Designing a minibinder for a DUF2573 domain-containing protein

The target is a DUF2573 domain-containing protein from Bacillales.

Target sequence: METKELSEQLQAMIDKYTELLTGENSNESVEKVQQWIIYNHIAKQMPALAKHWNSLYPEGKEEMKKVVLGIQKKNKELKAKEAESNEEKS

Starting binder sequence: SNQAELVYPLVALMDPDDTVEEAYESFEKIYRAAGVDAGNLSEETKEDLEELAEEYVEYQEEIREEEDEEKAEEIRVEMYEDLARKMMRVINR

Predicted complex (target, then binder):
Amino acid sequence: METKELSEQLQAMIDKYTELLTGENSNESVEKVQQWIIYNHIAKQMPALAKHWNSLYPEGKEEMKKVVLGIQKKNKELKAKEAESNEEKS
Amino acid sequence: SNQAELVYPLVALMDPDDTVEEAYESFEKIYRAAGVDAGNLSEETKEDLEELAEEYVEYQEEIREEEDEEKAEEIRVEMYEDLARKMMRVINR
């Protein structure tokens, strides 16, 4: 069965995406990026489901906020670091 | 942009019952997370965040007043898209 091969190949893509997005590739960072992707997709496709989930799990809602804010901060810090490197080349 | 895909869910995660003051605090957190630890916010930025917070509360009142669930959902999606777009303008200024 090749399902495990697909999962491993997708995991490799997510690992690389996490590194490109946040500058990190720890298991913790990868897990948080996956959580963001899932929530964001559902919130766009089925907003009533996401709203219901927020109501059912208020502690989960608060933790999801921390996950997304954390990714946002890391992405911005990475972009600032890349901009400094490009300026040195000029 | 990746930042826009991060802001949208942050609006969706806000409390529908927030006061203007509580909504302001949420938008301020989004702004600070997107910026390099801005210390004092400019008065222009504070005014923009206050306007976003007021619009959020107004949208939520409209949603609560709508009896048609399908139309209420359409307004909610509109709110998320509109406020995320406006928040991105504040971040990118």

All structures and binding outcomes here are computed rather than measured.

1. In the starting binder, the first baseline, Leu10 rests against target Val68 and Leu69, and Ala34 against target Gln72. What do p.Leu10Ala and p.Ala34Gln do together? Prediction: Binding weakens greatly, and the candidate cannot be placed reliably on the target. Losing leucine's hydrophobic contact is a plausible cause, although the larger glutamine may contribute.

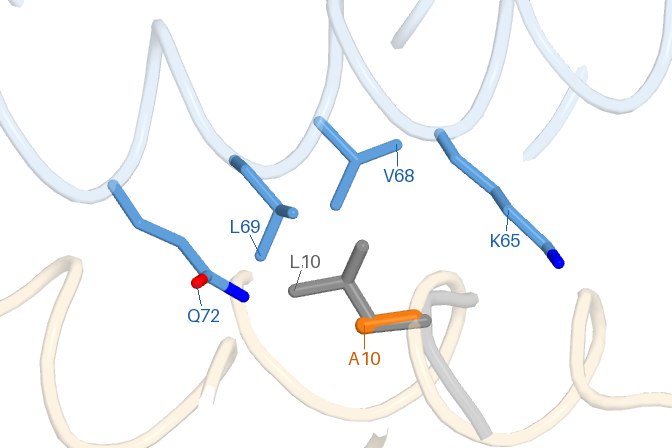
Binder edit p.Leu10Ala near target Val68 and Leu69, with the old side chain gray, the new one orange and target residues blue. In every panel, a dashed line is a polar contact in that particular model; the text follows the consensus of the predictions, so the two can differ.

2. Binder Glu5 hydrogen-bonds to target Trp36 and Asn40 and forms a salt bridge with Lys44, while binder Leu6 sits among target Trp36, Val68, Ile71 and Gln72. How do p.Glu5Tyr and p.Leu6Tyr fare? Prediction: The pair weakens binding. Tyr6 keeps leucine's partners, but Tyr5 contacts only Trp36, so the lost polar links may explain the decline.

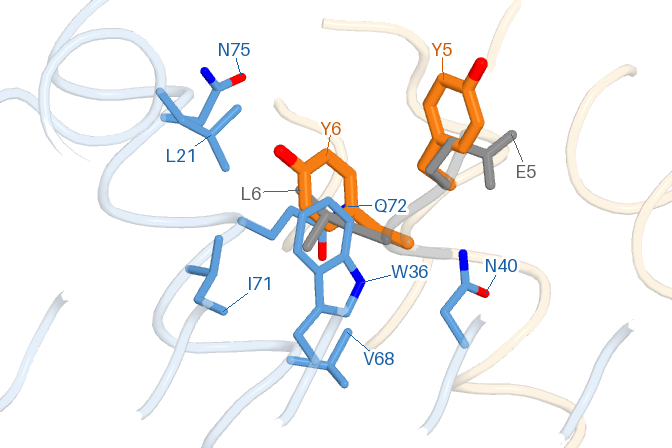
Edits p.Glu5Tyr and p.Leu6Tyr with target Trp36, Asn40, Val68 and Gln72.

3. Binder Ala33 touches target Leu69 and Gln72. What follows from p.Ala33Met? Prediction: Binding is weaker than the baseline's. Met33 keeps only Leu69. The binder's backbone gains a hydrogen bond from Ala34 to target Lys76 but loses one from Glu5 to target Trp36, suggesting that the longer side chain shifts the fit.

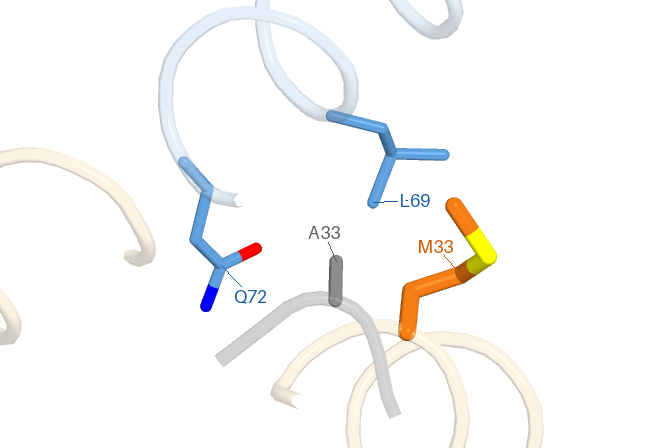
Edit p.Ala33Met beside target Leu69 and Gln72.

4. Binder Leu13 nestles among target Tyr39, Lys61, Met64 and Lys65, and binder Lys29 grazes target Leu69. What happens with p.Leu13Arg and p.Lys29Ile? Prediction: Binding weakens sharply, and no dependable bound arrangement emerges. A charge probably suits leucine's largely nonpolar surroundings poorly, but neither edit is tested alone.

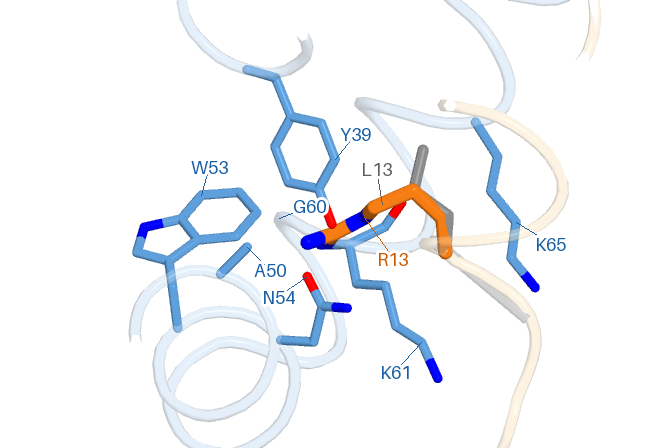
Edit p.Leu13Arg overlaid on the baseline's pose, near target Tyr39, Asn54, Lys61 and Lys65.

5. Pro9, in the binder's first helix, lies against target Tyr39 and Asn40. What does p.Pro9Thr do? Prediction: It greatly strengthens binding, and this candidate becomes the baseline. Thr9 hydrogen-bonds to target Trp36 and Asn40 and packs against Trp36, Tyr39 and Val68. Binder Asn2 also gains a hydrogen bond to target Tyr17. Threonine's hydroxyl and methyl groups seem to match this partly polar, partly hydrophobic patch, and removing proline may also steady the helix.

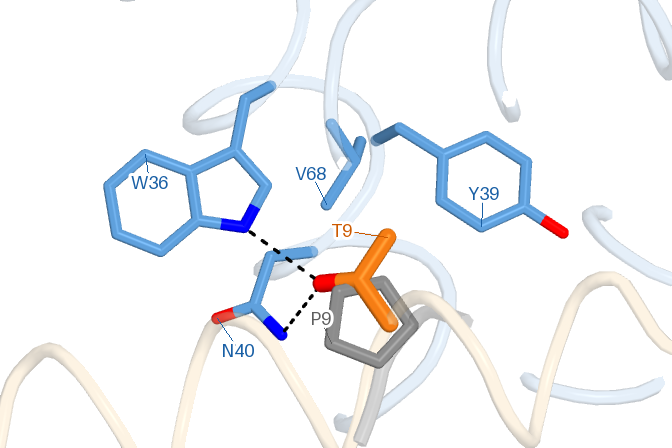
Edit p.Pro9Thr among target Trp36, Tyr39, Asn40 and Val68.

6. The binder's loop residue Gly35 brushes target Lys76, and Val77 in its fourth helix leans on target Pro47. How do p.Gly35Glu and p.Val77Asp compare with the baseline? Prediction: They weaken binding. Glu35 forms no salt bridge with Lys76, and Asp77 scarcely reaches Pro47. The pair may give up nonpolar packing for charges that find no partner.

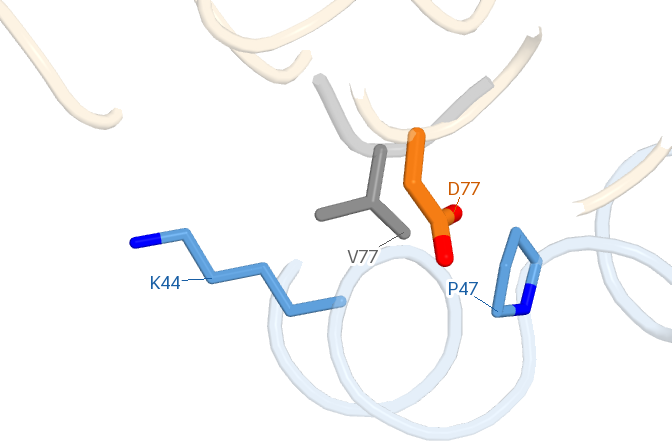
Edit p.Val77Asp near target Lys44 and Pro47.

7. What comes of p.Leu6Glu, where the binder's leucine meets target Trp36, Val68, Ile71 and Gln72? Prediction: Much weaker binding results. Glu6 loses Ile71 while staying against the others. Burying a carboxylate among hydrophobic side chains probably costs favorable interactions with water and returns little.

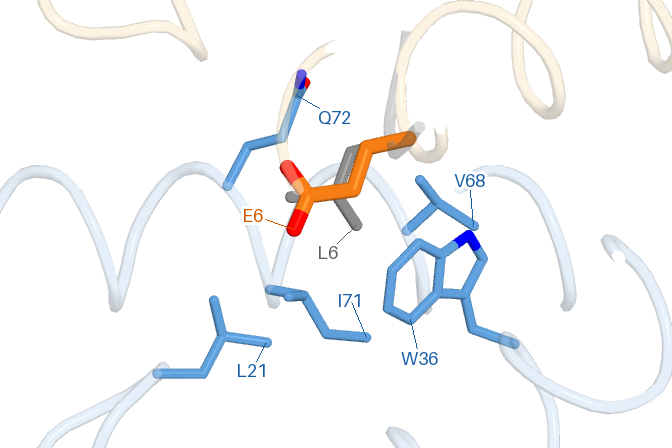
Edit p.Leu6Glu with target Trp36, Val68, Ile71 and Gln72.

8. Binder Leu13 contacts target Tyr39, Met64 and Lys65, whereas binder Asp37, in a loop, has no lasting target partner. What about p.Leu13Ile with p.Asp37Tyr? Prediction: Binding weakens greatly, leaving no trustworthy model of the complex. Isoleucine branches closer to the backbone and may fit this site poorly, though the loop edit could also be responsible.

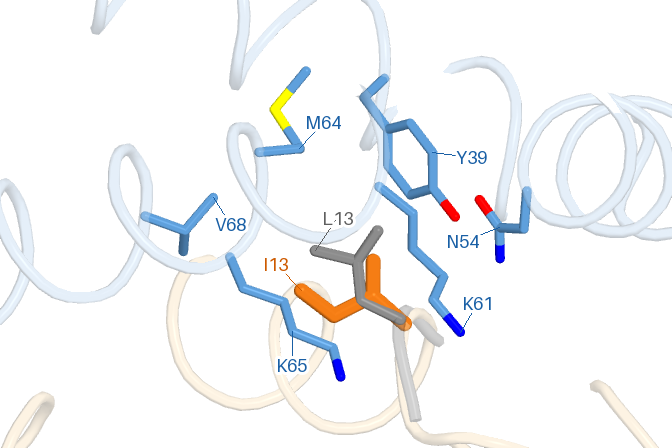
Edit p.Leu13Ile overlaid on the baseline's pose, near target Tyr39, Met64 and Lys65.

9. Binder Asn2 hydrogen-bonds to target Tyr17 and touches both it and Leu21, while binder Val36 makes no consistent contact. What is the effect of p.Asn2Ser and p.Val36Ala? Prediction: Binding is essentially unchanged, and the baseline stays. Ser2 keeps the hydrogen bond without the packing, so a small polar residue appears sufficient.

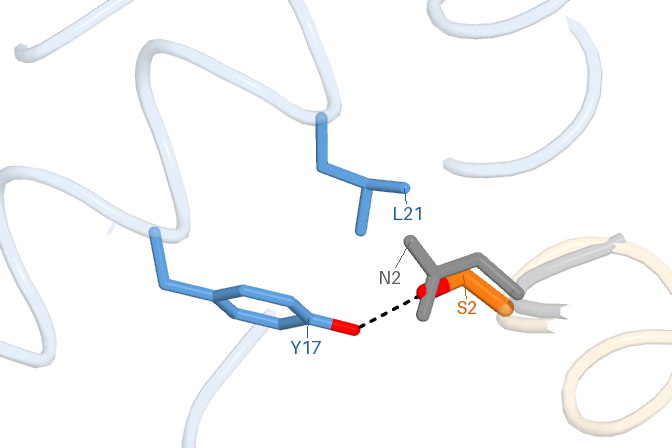
Edit p.Asn2Ser beside target Tyr17 and Leu21.

10. Binder Tyr8 lies over target Ala43 and Lys44, and binder Gly35 just reaches target Lys76. How does a candidate with p.Tyr8Gln and p.Gly35Tyr do? Prediction: Its binding is far weaker, and its position on the target is uncertain. Lost aromatic packing, a loop deprived of glycine's flexibility, or both could account for this.

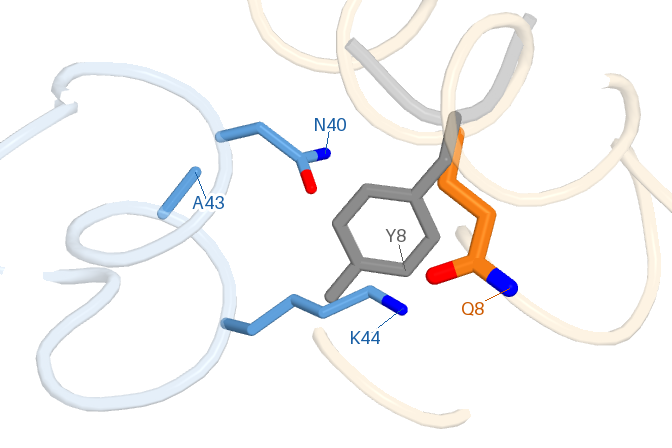
Edit p.Tyr8Gln overlaid on the baseline's pose, near target Asn40, Ala43 and Lys44.

11. Binder Gln3 hydrogen-bonds to target Asn75, and binder Leu6 fills the space by target Trp36, Val68, Ile71 and Gln72. What do p.Gln3His and p.Leu6Ile bring? Prediction: Binding holds about level, and neither edit is kept. His3 bonds to target Gln72 instead, and Ile6 loses Val68. New backbone hydrogen bonds, from binder Glu5 to target Asn40 and binder Ile30 to target Gln72, may compensate.

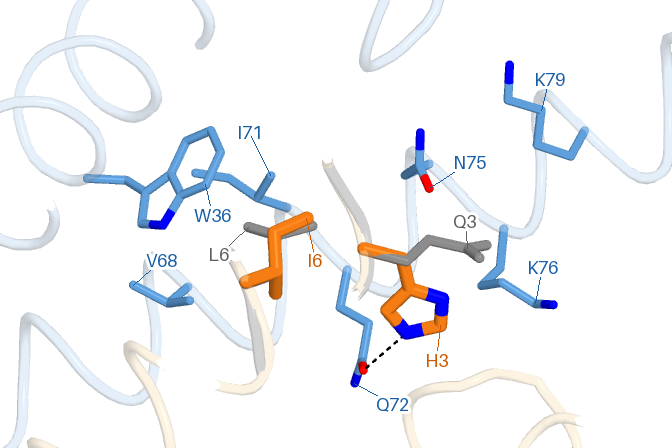
Edits p.Gln3His and p.Leu6Ile with target Trp36, Val68, Gln72 and Asn75.

12. Binder Thr9 hydrogen-bonds to target Trp36 and Asn40, while binder Val36 has no regular partner. What results from p.Thr9Ile and p.Val36Gln? Prediction: Together they weaken binding greatly. Ile9 packs into the same site without those bonds, and Gln36 makes no steady contact. Hydrogen bonds to target Tyr17 and Asn54 also disappear. The missing hydroxyl is the likeliest cause, although it is not isolated here.

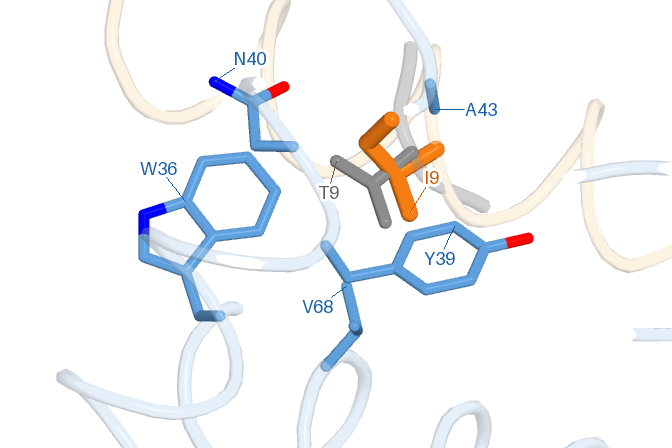
Edit p.Thr9Ile among target Trp36, Tyr39, Asn40 and Val68.

13. Binder Leu6 reaches target Trp36, Val68, Ile71 and Gln72, and binder Tyr8 covers target Ala43 and Lys44. How do p.Leu6Val and p.Tyr8Leu perform? Prediction: Binding weakens. Val6 no longer reaches Val68 or Ile71, and Leu8 keeps only Lys44. These smaller side chains probably cover too little of the target.

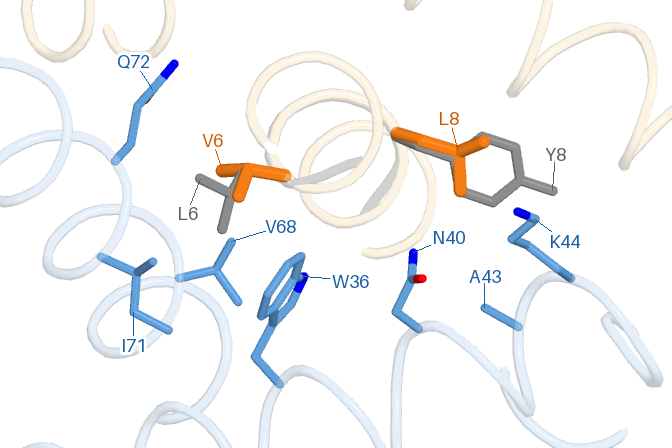
Edits p.Leu6Val and p.Tyr8Leu with target Trp36, Ala43, Lys44, Val68 and Ile71.

14. Binder Ala12 hydrogen-bonds through its backbone to target Asn54. What does p.Ala12Val change? Prediction: Binding stays about the same, so the baseline stands. Val12 keeps the bond and adds contact with target Tyr39, perhaps offset by binder Tyr8 losing target Ala43.

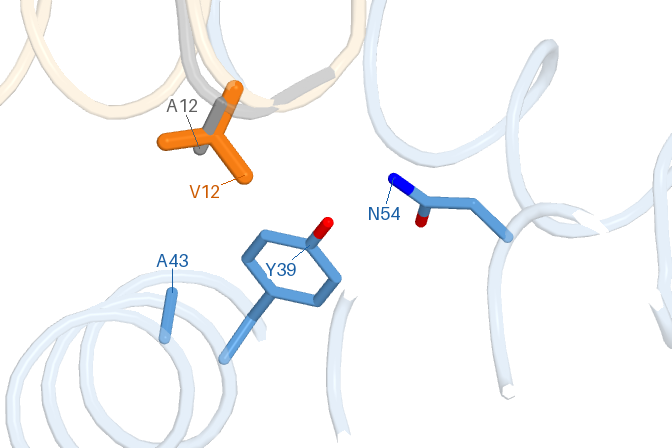
Edit p.Ala12Val near target Tyr39, Ala43 and Asn54.

15. With binder Leu6 in the patch around target Val68, and binder Ala12 bonded to target Asn54, what do p.Leu6Ile and p.Ala12Tyr do? Prediction: This combination weakens binding. Ile6 again loses Val68. Tyr12 touches target Tyr39, Ala43 and Ala50 and bonds to the backbone of Pro47 and Lys51, but the Asn54 bond goes, and binder Glu73 leaves target Ala48. Since candidate 11 tolerates Ile6, the bulky ring may be displacing useful contacts.

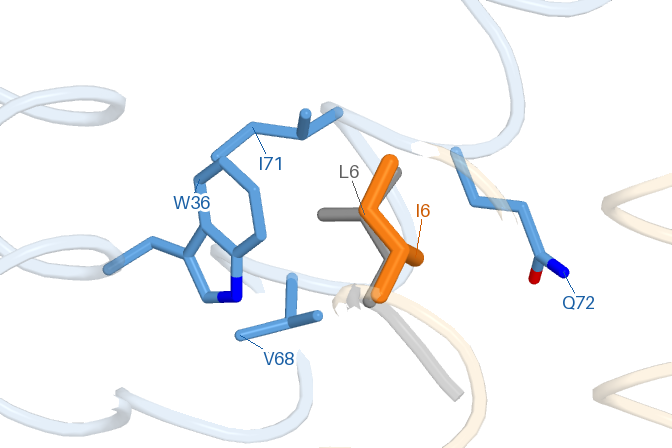
Edit p.Leu6Ile with target Trp36, Val68, Ile71 and Gln72.

16. Ala34, ending the binder's second helix, skims target Gln72 and Lys76, and Val36 in the following loop has no stable contact. What about p.Ala34Gly with p.Val36Gln? Prediction: Binding strengthens, and both edits enter the baseline. Neither new residue adds a contact itself. Nearby, however, the backbones of binder Ile30 and Arg32 bond to target Gln72 and Lys76 respectively, and binder Asp37 forms a salt bridge with that lysine. The pair may let this segment settle closer to the target.

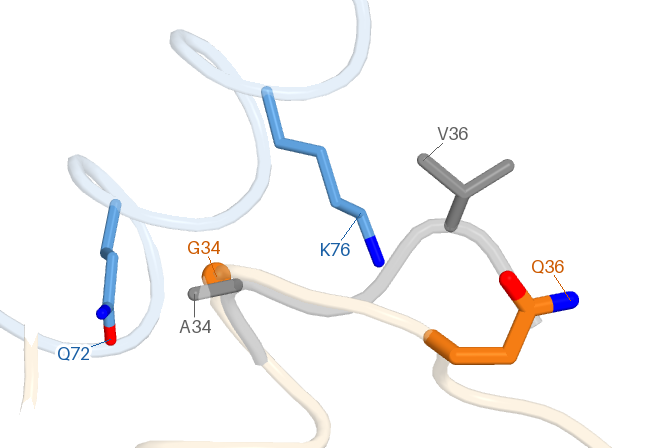
Edits p.Ala34Gly and p.Val36Gln with target Gln72 and Lys76.

17. Binder Ala12 bonds to target Asn54, and Ser26, in the binder's second helix, has no persistent contact. How do p.Ala12Val and p.Ser26Phe fare? Prediction: They strengthen binding and are carried forward. Val12 keeps the bond and packs against target Tyr39 and Ala43, while Phe26 lies against target Lys65, plausibly along its hydrocarbon stem. Valine alone is neutral in candidate 14, which points toward Phe26 or the combination, though the baseline differs.

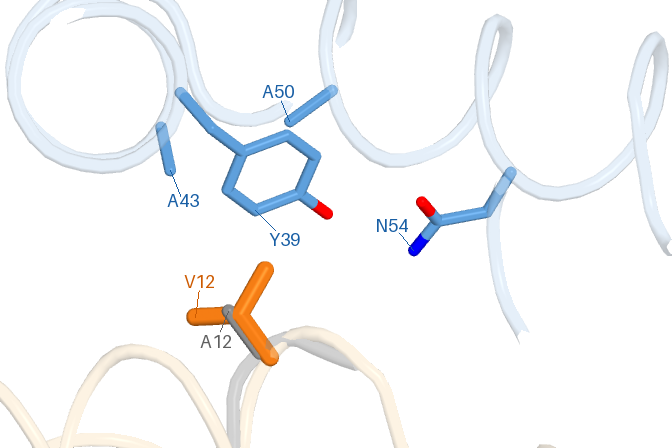
Edit p.Ala12Val among target Tyr39, Ala43, Ala50 and Asn54.

18. Binder Glu5 engages target Trp36, Asn40 and Lys44, and the backbone of binder Gly35 now bonds to target Lys76. What follows from p.Glu5Tyr and p.Gly35Tyr? Prediction: Binding becomes far weaker. Tyr5 keeps only Trp36, Tyr35 has no lasting contact, and binder Arg32 also loses Lys76. Removing polar links at both sites probably explains the drop.

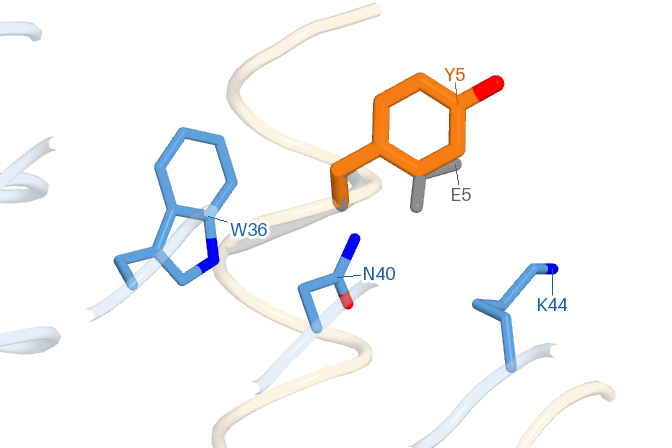
Edit p.Glu5Tyr beside target Trp36, Asn40 and Lys44.

The best design is candidate 17, which carries p.Pro9Thr, p.Ala12Val, p.Ser26Phe, p.Ala34Gly and p.Val36Gln and is predicted to bind far more strongly than the start.

Final binder sequence: SNQAELVYTLVVLMDPDDTVEEAYEFFEKIYRAGGQDAGNLSEETKEDLEELAEEYVEYQEEIREEEDEEKAEEIRVEMYEDLARKMMRVINR

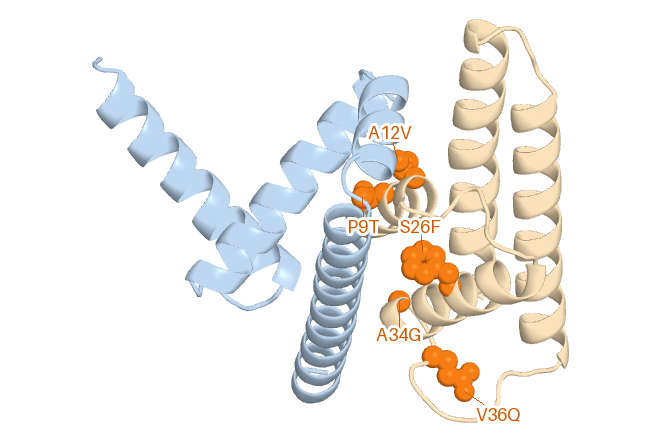
The final complex, with the target pale blue, the binder pale orange and side chains that differ from the start as orange spheres.

The predictions favor a binder whose first helix carries the interface. The clearest preferences are Thr9, which hydrogen-bonds to target Trp36 and Asn40, and a leucine-sized hydrophobic side chain at binder position 6. Paired edits also support keeping binder Glu5 for target Asn40 and Lys44, the aromatic binder Tyr8, and binder Leu10 and Leu13 for the nonpolar surface around target Tyr39, Met64 and Val68. Alanine or valine suits binder position 12.

Elsewhere on the binder, the predictions favor Phe26 alongside Val12, a small residue at 33, nonpolar Val77, and a Gly34, Gly35, Gln36 segment that appears to bring the backbone toward target Gln72 and Lys76. They disfavor glutamate at binder position 6 and methionine at 33. Less certainly, because the edits come in pairs, they argue against charge at 13 or 77, losing the hydroxyl at 9, smaller side chains at 6, 8 or 10, isoleucine at 13, and tyrosine at 5, 12 or 35.